Designing a minibinder against pilus assembly protein CpaE

The target was pilus assembly protein CpaE from the Terrabacteria group, or possibly one domain of it: MIDLTLALQLRDAGLQWQPRSGDRFVVTSAELVDDVFHLADMVIEARELESGTIFAFNGTTEWALDSIAQEKTVWLPDEGQLRTALGRHFRSLSRDDAGFVVSLDDGAEFADRDPENAYARALLATLAHTAG

The starting binder was: PRQIKDIFIYREDGKRYAMIAEVIRDDPDGEYRYYAPEFAIEIEDDGLTNAEVVAEIIEEFIRYLRENR

Here is the predicted structure of the unmutated complex.
Amino acid sequence: MIDLTLALQLRDAGLQWQPRSGDRFVVTSAELVDDVFHLADMVIEARELESGTIFAFNGTTEWALDSIAQEKTVWLPDEGQLRTALGRHFRSLSRDDAGFVVSLDDGAEFADRDPENAYARALLATLAHTAG
Amino acid sequence: PRQIKDIFIYREDGKRYAMIAEVIRDDPDGEYRYYAPEFAIEIEDDGLTNAEVVAEIIEEFIRYLRENR
């Protein structure tokens, strides 16, 4: 999962979030900053287990989120979402002894032990150049 | 280990609820996921969109945590 620090830098650099079912985000309040929230894409069916826990899993429902308090949330894009945001600038992902390397079409390379962070560093450099 | 909290909207006995829950177990085949409910509220305004419901339960959860620290 992308580091929160990188996700915050991406937001501040102008990465736009259009919330969709399945997206993950952090609420930046002191109470919740250590938790990751997921916009569940499943219809829940209430059930009782021996522990009293309610479990429901009944297919997939896509739901659109028209608004969320954006000033207190930060999107945690996944590997595919980060690669899509790079678009035509993305050239390759490779693995070496140090970790993962994302290469862009201008020859720039960005390394991290986590591939999501490598993508995030590449995207951040792209956004910082554009924001300028 | 990090816990991911899912937000659900559901109906029970004709009433609408929102719930925040933690995943406690995934099936290896991905067919089932088991949750431990952490916080739930009744949504009395049937006119709220899903986004408004999510915003409401997040604000209520923050308030709950502040009061129970």

Nothing was measured in a lab: every structure was computed, and every effect was judged from a prediction of the interface.

1. The first mutant made the binder swaps I7Y+E31F. I7, in the first strand, lay against target F37 and made a backbone hydrogen bond with target H38, while loop residue E31 grazed target F57. The predicted effect was unfavorable for binding. The mutant could not be placed reliably, and the starting binder remained the reference. Tyrosine may have been too bulky beside target F37, though either swap could have been responsible.

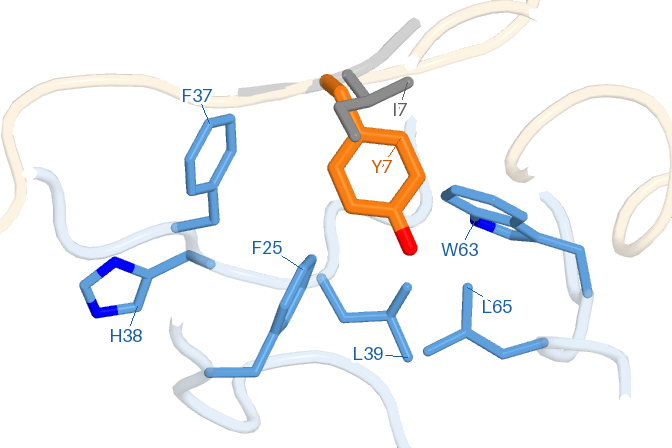
I7Y near target F25, F37 and H38, with the old side chain in gray, the new one in orange and target residues in blue. Dashes in these pictures mark polar contacts in a single prediction; a bond that most other predictions lack is treated as absent in the text.

2. G30I+I58M changed a loop glycine with no steady target contact and a helix isoleucine that rested on target F25 and V27. The mutant's predicted grip was looser than the reference's, and no dependable bound structure emerged. The loop may have needed glycine's flexibility, or methionine may have fitted the hydrophobic patch less snugly.

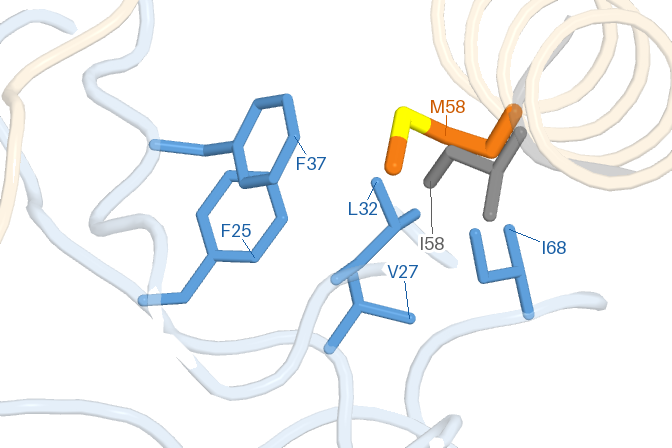
I58M beside target F25, V27 and L32.

3. In R2I+I20W, the original R2 lay against target V36, and I20, in the second strand, against target F37. With these swaps, the binder was expected to bind less tightly. Its position on the target was uncertain, so crowding of target F37 by the large tryptophan was only one possible reason.

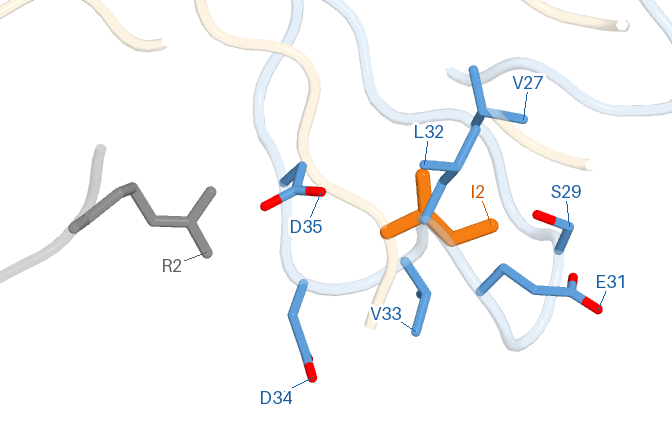
R2I laid onto the reference's pose, near target V33, D34 and D35.

4. I7V+A55Q shortened the side chain on target F37 and lengthened a helix residue that had no regular partner. Swapped into the reference, the pair boosted predicted binding and was carried forward. V7 still touched target F37, and its backbone now bonded to target A40 as well as H38. Q55 brushed target I68 and A69, and binder I62 reached target S29. The longer strand pairing may have helped, but neither swap was tried alone.

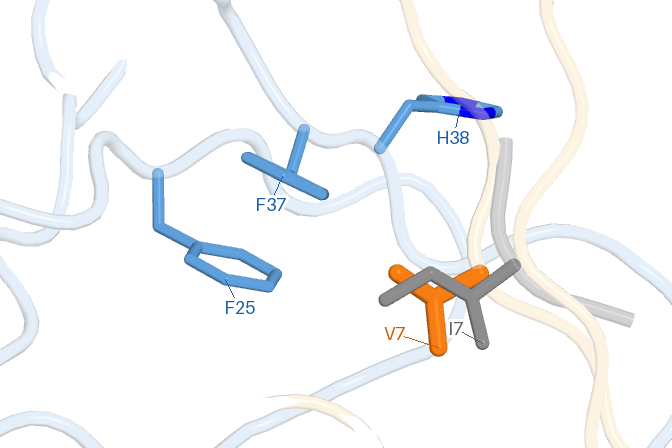
I7V among target F25, F37 and H38.

5. I9Y+V54Y put tyrosines at two positions that leaned on target W63, with V54 also touching target L39. The prediction was that, if tested, this mutant would come out far behind the reference. No trustworthy arrangement of the complex was found. The space around target W63 probably suited compact hydrophobic side chains better than a pair of large rings.

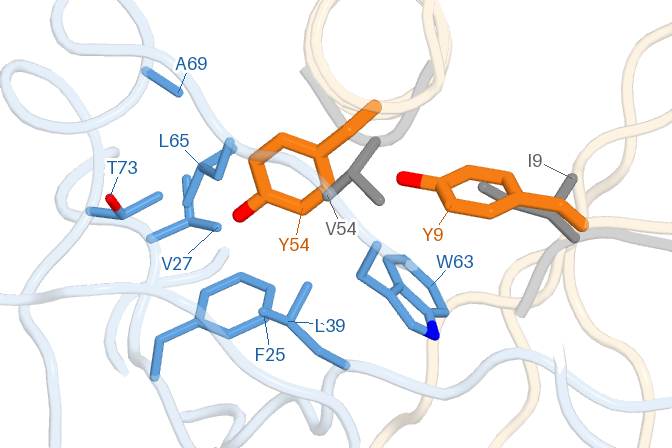
V54Y and I9Y around target L39, W63 and L65.

6. V7I+A36R restored isoleucine where valine had touched target F37, and changed a third-strand alanine with no consistent target contact. The predicted consequence was strengthened binding, and this became the reference. I7 reached target F25 as well as F37 and kept the backbone bonds to target H38 and A40. Binder F61 gained target F37, while binder I62 left target S29. Fuller hydrophobic packing was a plausible reason; R36 found no steady partner, so contacts could not explain any part it played.

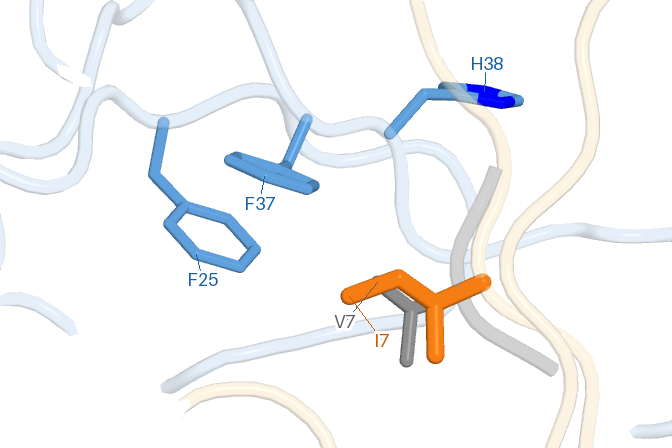
V7I next to target F25, F37 and H38.

7. I4R+K5R altered neighbors in the first strand. I4 only skimmed target V36 and H38, whereas K5 formed a salt bridge with target D35, touched F37 and paired its backbone with V36 and H38. The computed effect was favorable for binding, and both swaps were carried forward. R4 settled against target H38, and R5 kept the bridge and pairing. Binder R33 gained a salt bridge with target D41, although binder D6 left target H38 and sat near that same acidic D41. The new packing and bridge may have outweighed this repulsion.

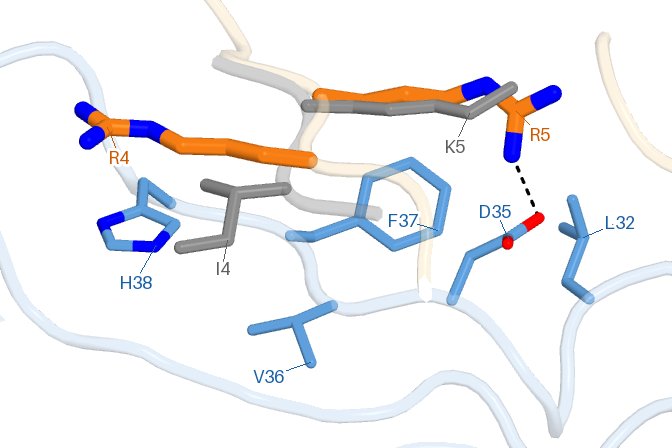
K5R and I4R alongside target D35, V36, F37 and H38.

8. Q3Y+I62M replaced a glutamine that touched target D35 and paired its backbone with target V36, along with a helix isoleucine resting on target S29. The modelled grip was far looser than before. With no reliable placement of the binder, there were no contacts to show whether the strand swap or the helix swap had done the damage.

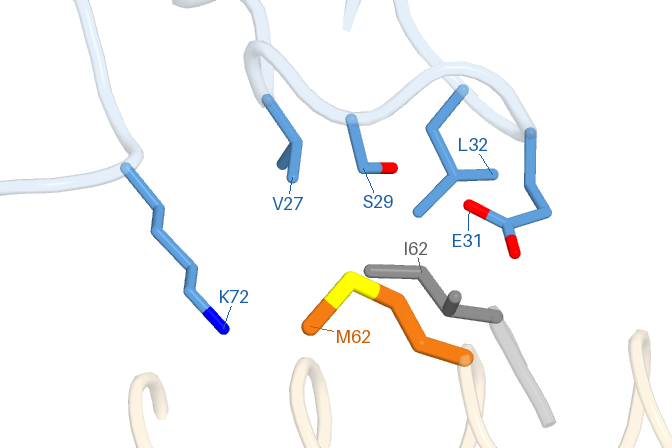
I62M near target S29, E31 and L32.

9. Next came R5K+Y34E+Q55N. R5 bridged to target D35, Y34 in the third strand lay on target T53 and F55, and Q55 just reached target A69. The binder was expected to bind more tightly, and it became the reference. K5 kept the salt bridge, while E34 held the old packing and added a hydrogen bond to target T53. N55 nestled against target A69 and Q70, bonding to the Q70 backbone. Binder R2 also gained target L4, V33 and D35. The added hydrogen bonds probably helped, though no swap could be credited alone.

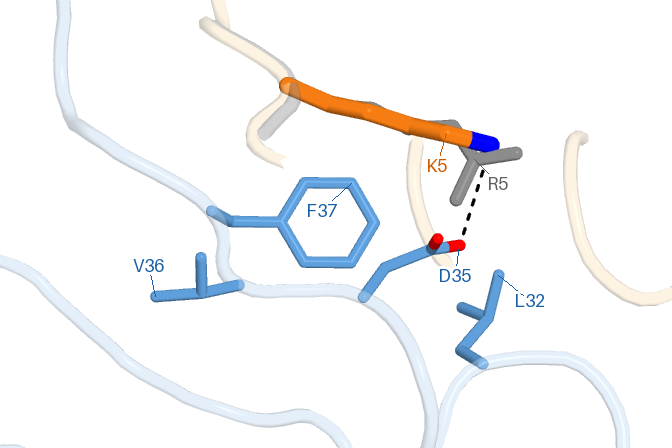
R5K beside target D35, V36 and F37.

10. E31N+N55L changed the loop glutamate that lightly touched target M42, A56, F57 and N58, and the asparagine bonded to target Q70. Placed in the reference, these swaps impaired predicted binding. N31 had no lasting contact. L55 lay against target I68 and Q70, but leucine's side chain cannot form a hydrogen bond, which may have been part of the cost.

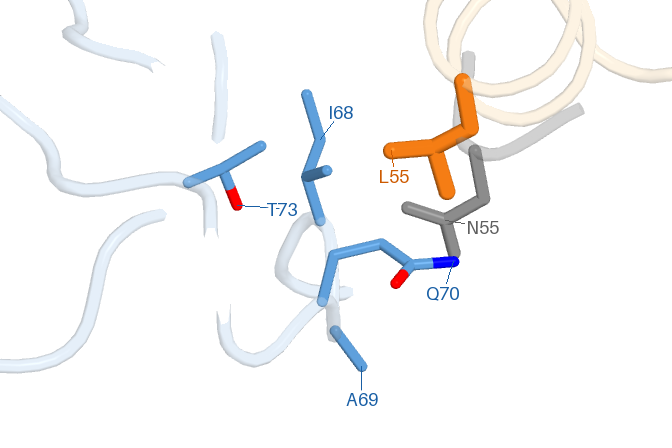
N55L with target I68, A69 and Q70.

11. Q3N+P37I+N50R spanned three regions. Q3 paired its backbone with target D34 and V36, P37 sat on target I54, and N50 in the helix bonded to the backbone of target E62. In a test, this mutant would be expected to fall far behind the reference. N3 kept the pairing, but I37 shifted to target F55, and R50 traded the hydrogen bond for contact with target W63. Binder M19 also lost target I54. This cast more suspicion on positions 37 and 50, without separating them.

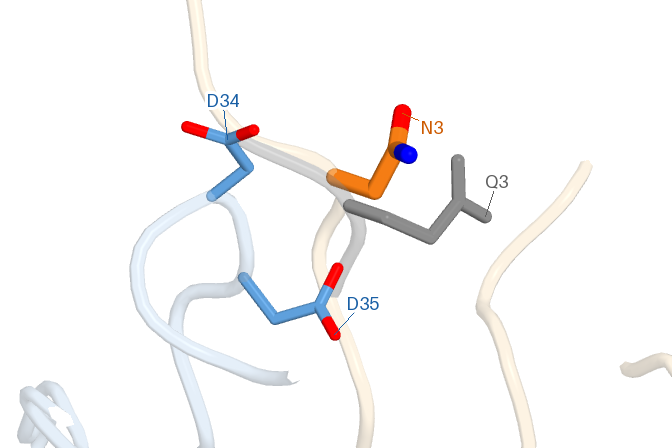
Q3N next to target D34 and D35.

12. Y10F+R25L removed the hydroxyl from a tyrosine lying on target I44 and the charge from a second-strand residue that grazed target F55. The computed consequence was weakened binding. F10 still touched target I44, while L25 had no steady partner. Binder G30 and E34 lost their hydrogen bonds to target N58 and T53, respectively, suggesting an indirect disturbance of the third strand and the loop before it.

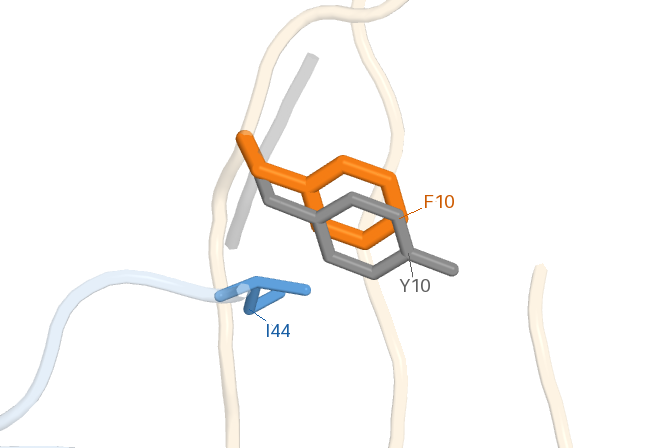
Y10F beside target I44.

13. R4K+E31R replaced the arginine that lay on target H38, and by now hydrogen-bonded to it, and reversed the loop charge that skimmed target M42 and A56 through N58. The predicted effect was strongly unfavorable for binding. K4 still touched target H38 but lost the hydrogen bond. R31 gained a backbone bond with target N58, and binder E59 a salt bridge with target K72. The lost bond may have mattered, but the contacts did not explain so large a drop.

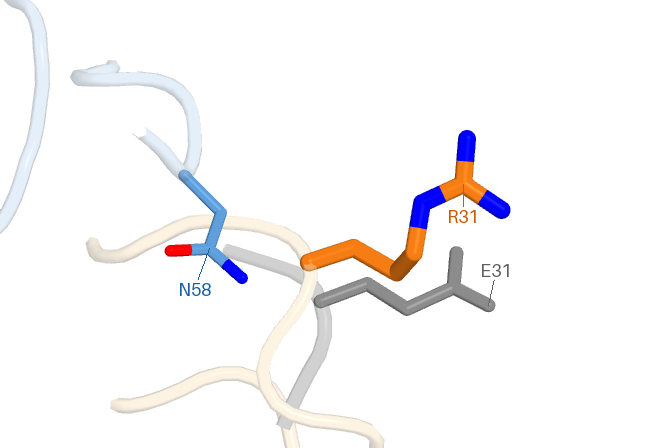
E31R near target N58.

14. Q3R+N55M changed the glutamine paired with target D34 and V36 and the asparagine held against target A69 and Q70. The predicted grip was looser than the reference's. R3 kept the pairing and added a salt bridge to target D35. M55 touched target I68 and A69 without the bond to Q70, and binder N50 lost its bond to target E62. As with leucine at 55, hydrophobic contact seemed a poor substitute for hydrogen bonding.

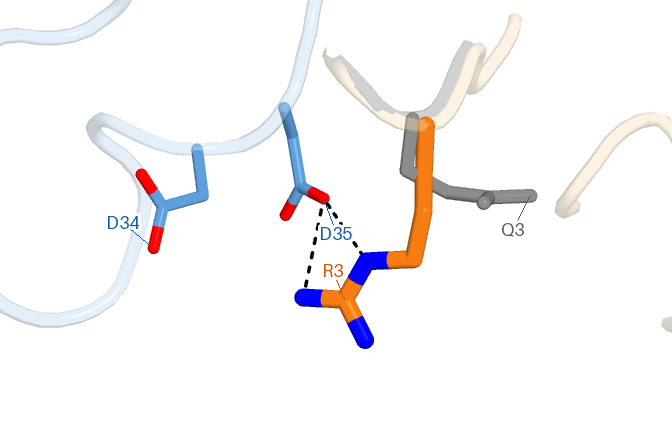
Q3R alongside target D34 and D35.

15. D6L+A51R removed an aspartate close to the like-charged target D41 and enlarged a helix alanine that sat against target I68. The binder was expected to bind far less tightly, and its bound position could not be established. Arginine may have been too large for alanine's place, overwhelming any relief of repulsion, although the leucine could also have been at fault.

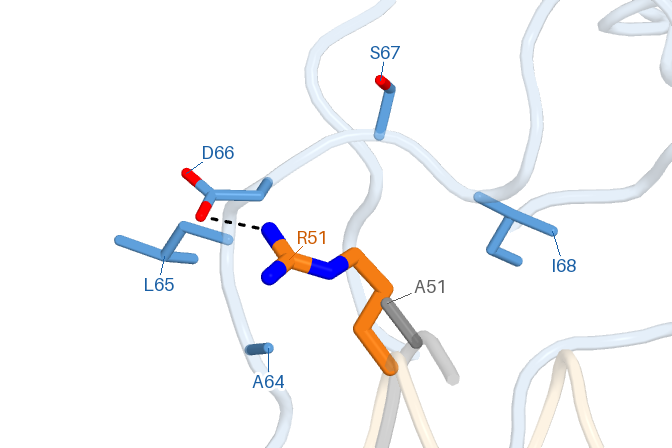
A51R near target D66, S67 and I68.

16. In R33L+E59D, the original R33 bridged to target D41, lay on M42 and paired its backbone with A56, while binder E59 scarcely reached target Q70. Introduced into the reference, the pair impaired modelled binding. L33 lost those interactions and merely brushed target F55. D59 formed a salt bridge with target K72, which apparently did not make up for the loosened third strand.

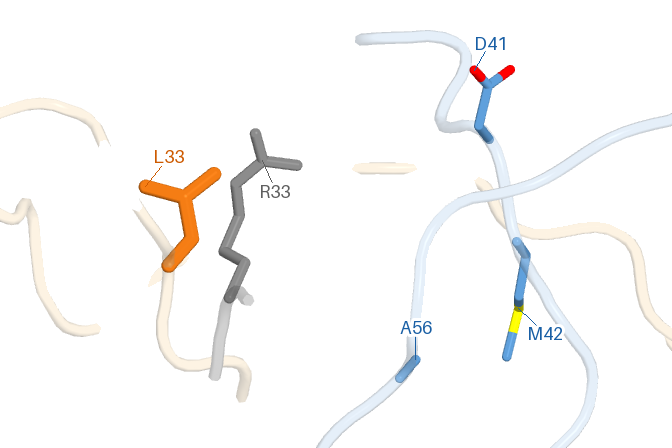
R33L with target D41, M42 and A56.

17. D6K+E31L reversed the charge near target D41 and put leucine at the loop position that grazed target M42 and A56 through N58. If tested, the mutant was predicted to land far behind the reference. K6 lay on target H38 and A40 with no salt bridge to D41, and L31 had no steady contact. Binder R2 lost target L4 and V33, and binder Q3 its backbone bond to target D34. The start of the chain may have loosened, though which swap caused this was unclear.

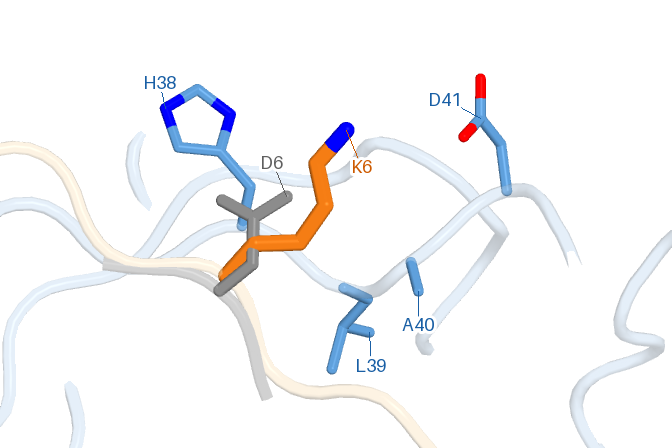
D6K beside target H38, A40 and D41.

The best design overall was mutant 9, which differed from the start by I4R+Y34E+A36R+A55N and was predicted to bind far better: PRQRKDIFIYREDGKRYAMIAEVIRDDPDGEYREYRPEFAIEIEDDGLTNAEVVNEIIEEFIRYLRENR

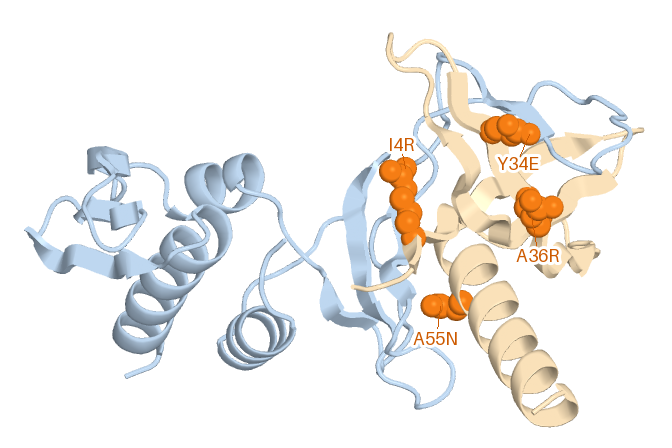
The whole final complex, with the target in pale blue, the binder in pale orange and the side chains that differ from the start as orange spheres.

The predictions favored a binder that paired backbones with two stretches of the target. Binder Q3, K5 and I7 ran along target D34 to A40, and binder R33 and Y35 paired with target A56 and I54. Along the first stretch, the favored side chains were arginine at 4 for target H38, lysine or arginine at 5 for target D35, and isoleucine or valine at 7 for target F37. Along the second, they were arginine at 33 for target D41 and glutamate at 34 for target T53.

Elsewhere, the predictions favored compact hydrophobic residues: binder I9 and V54 on target W63, A51 on target I68, and I58 on target F25 and V27. Binder F61, I62 and L65 covered target L32, while asparagines at 50 and 55 tied the helix to the target's backbone.

They disfavored mutants that put large rings at binder positions 3, 7, 9, 20 or 54, arginine at 50 or 51, methionine at 58 or 62, or a long hydrophobic side chain at 55. Every mutant that replaced binder D6 or E31 also fell behind, even though D6 sat near a like charge and E31 made little contact. Because swaps always came in groups, these preferences were inferences from combinations, and a new salt bridge was no guarantee of better predicted binding when existing hydrogen bonds were lost.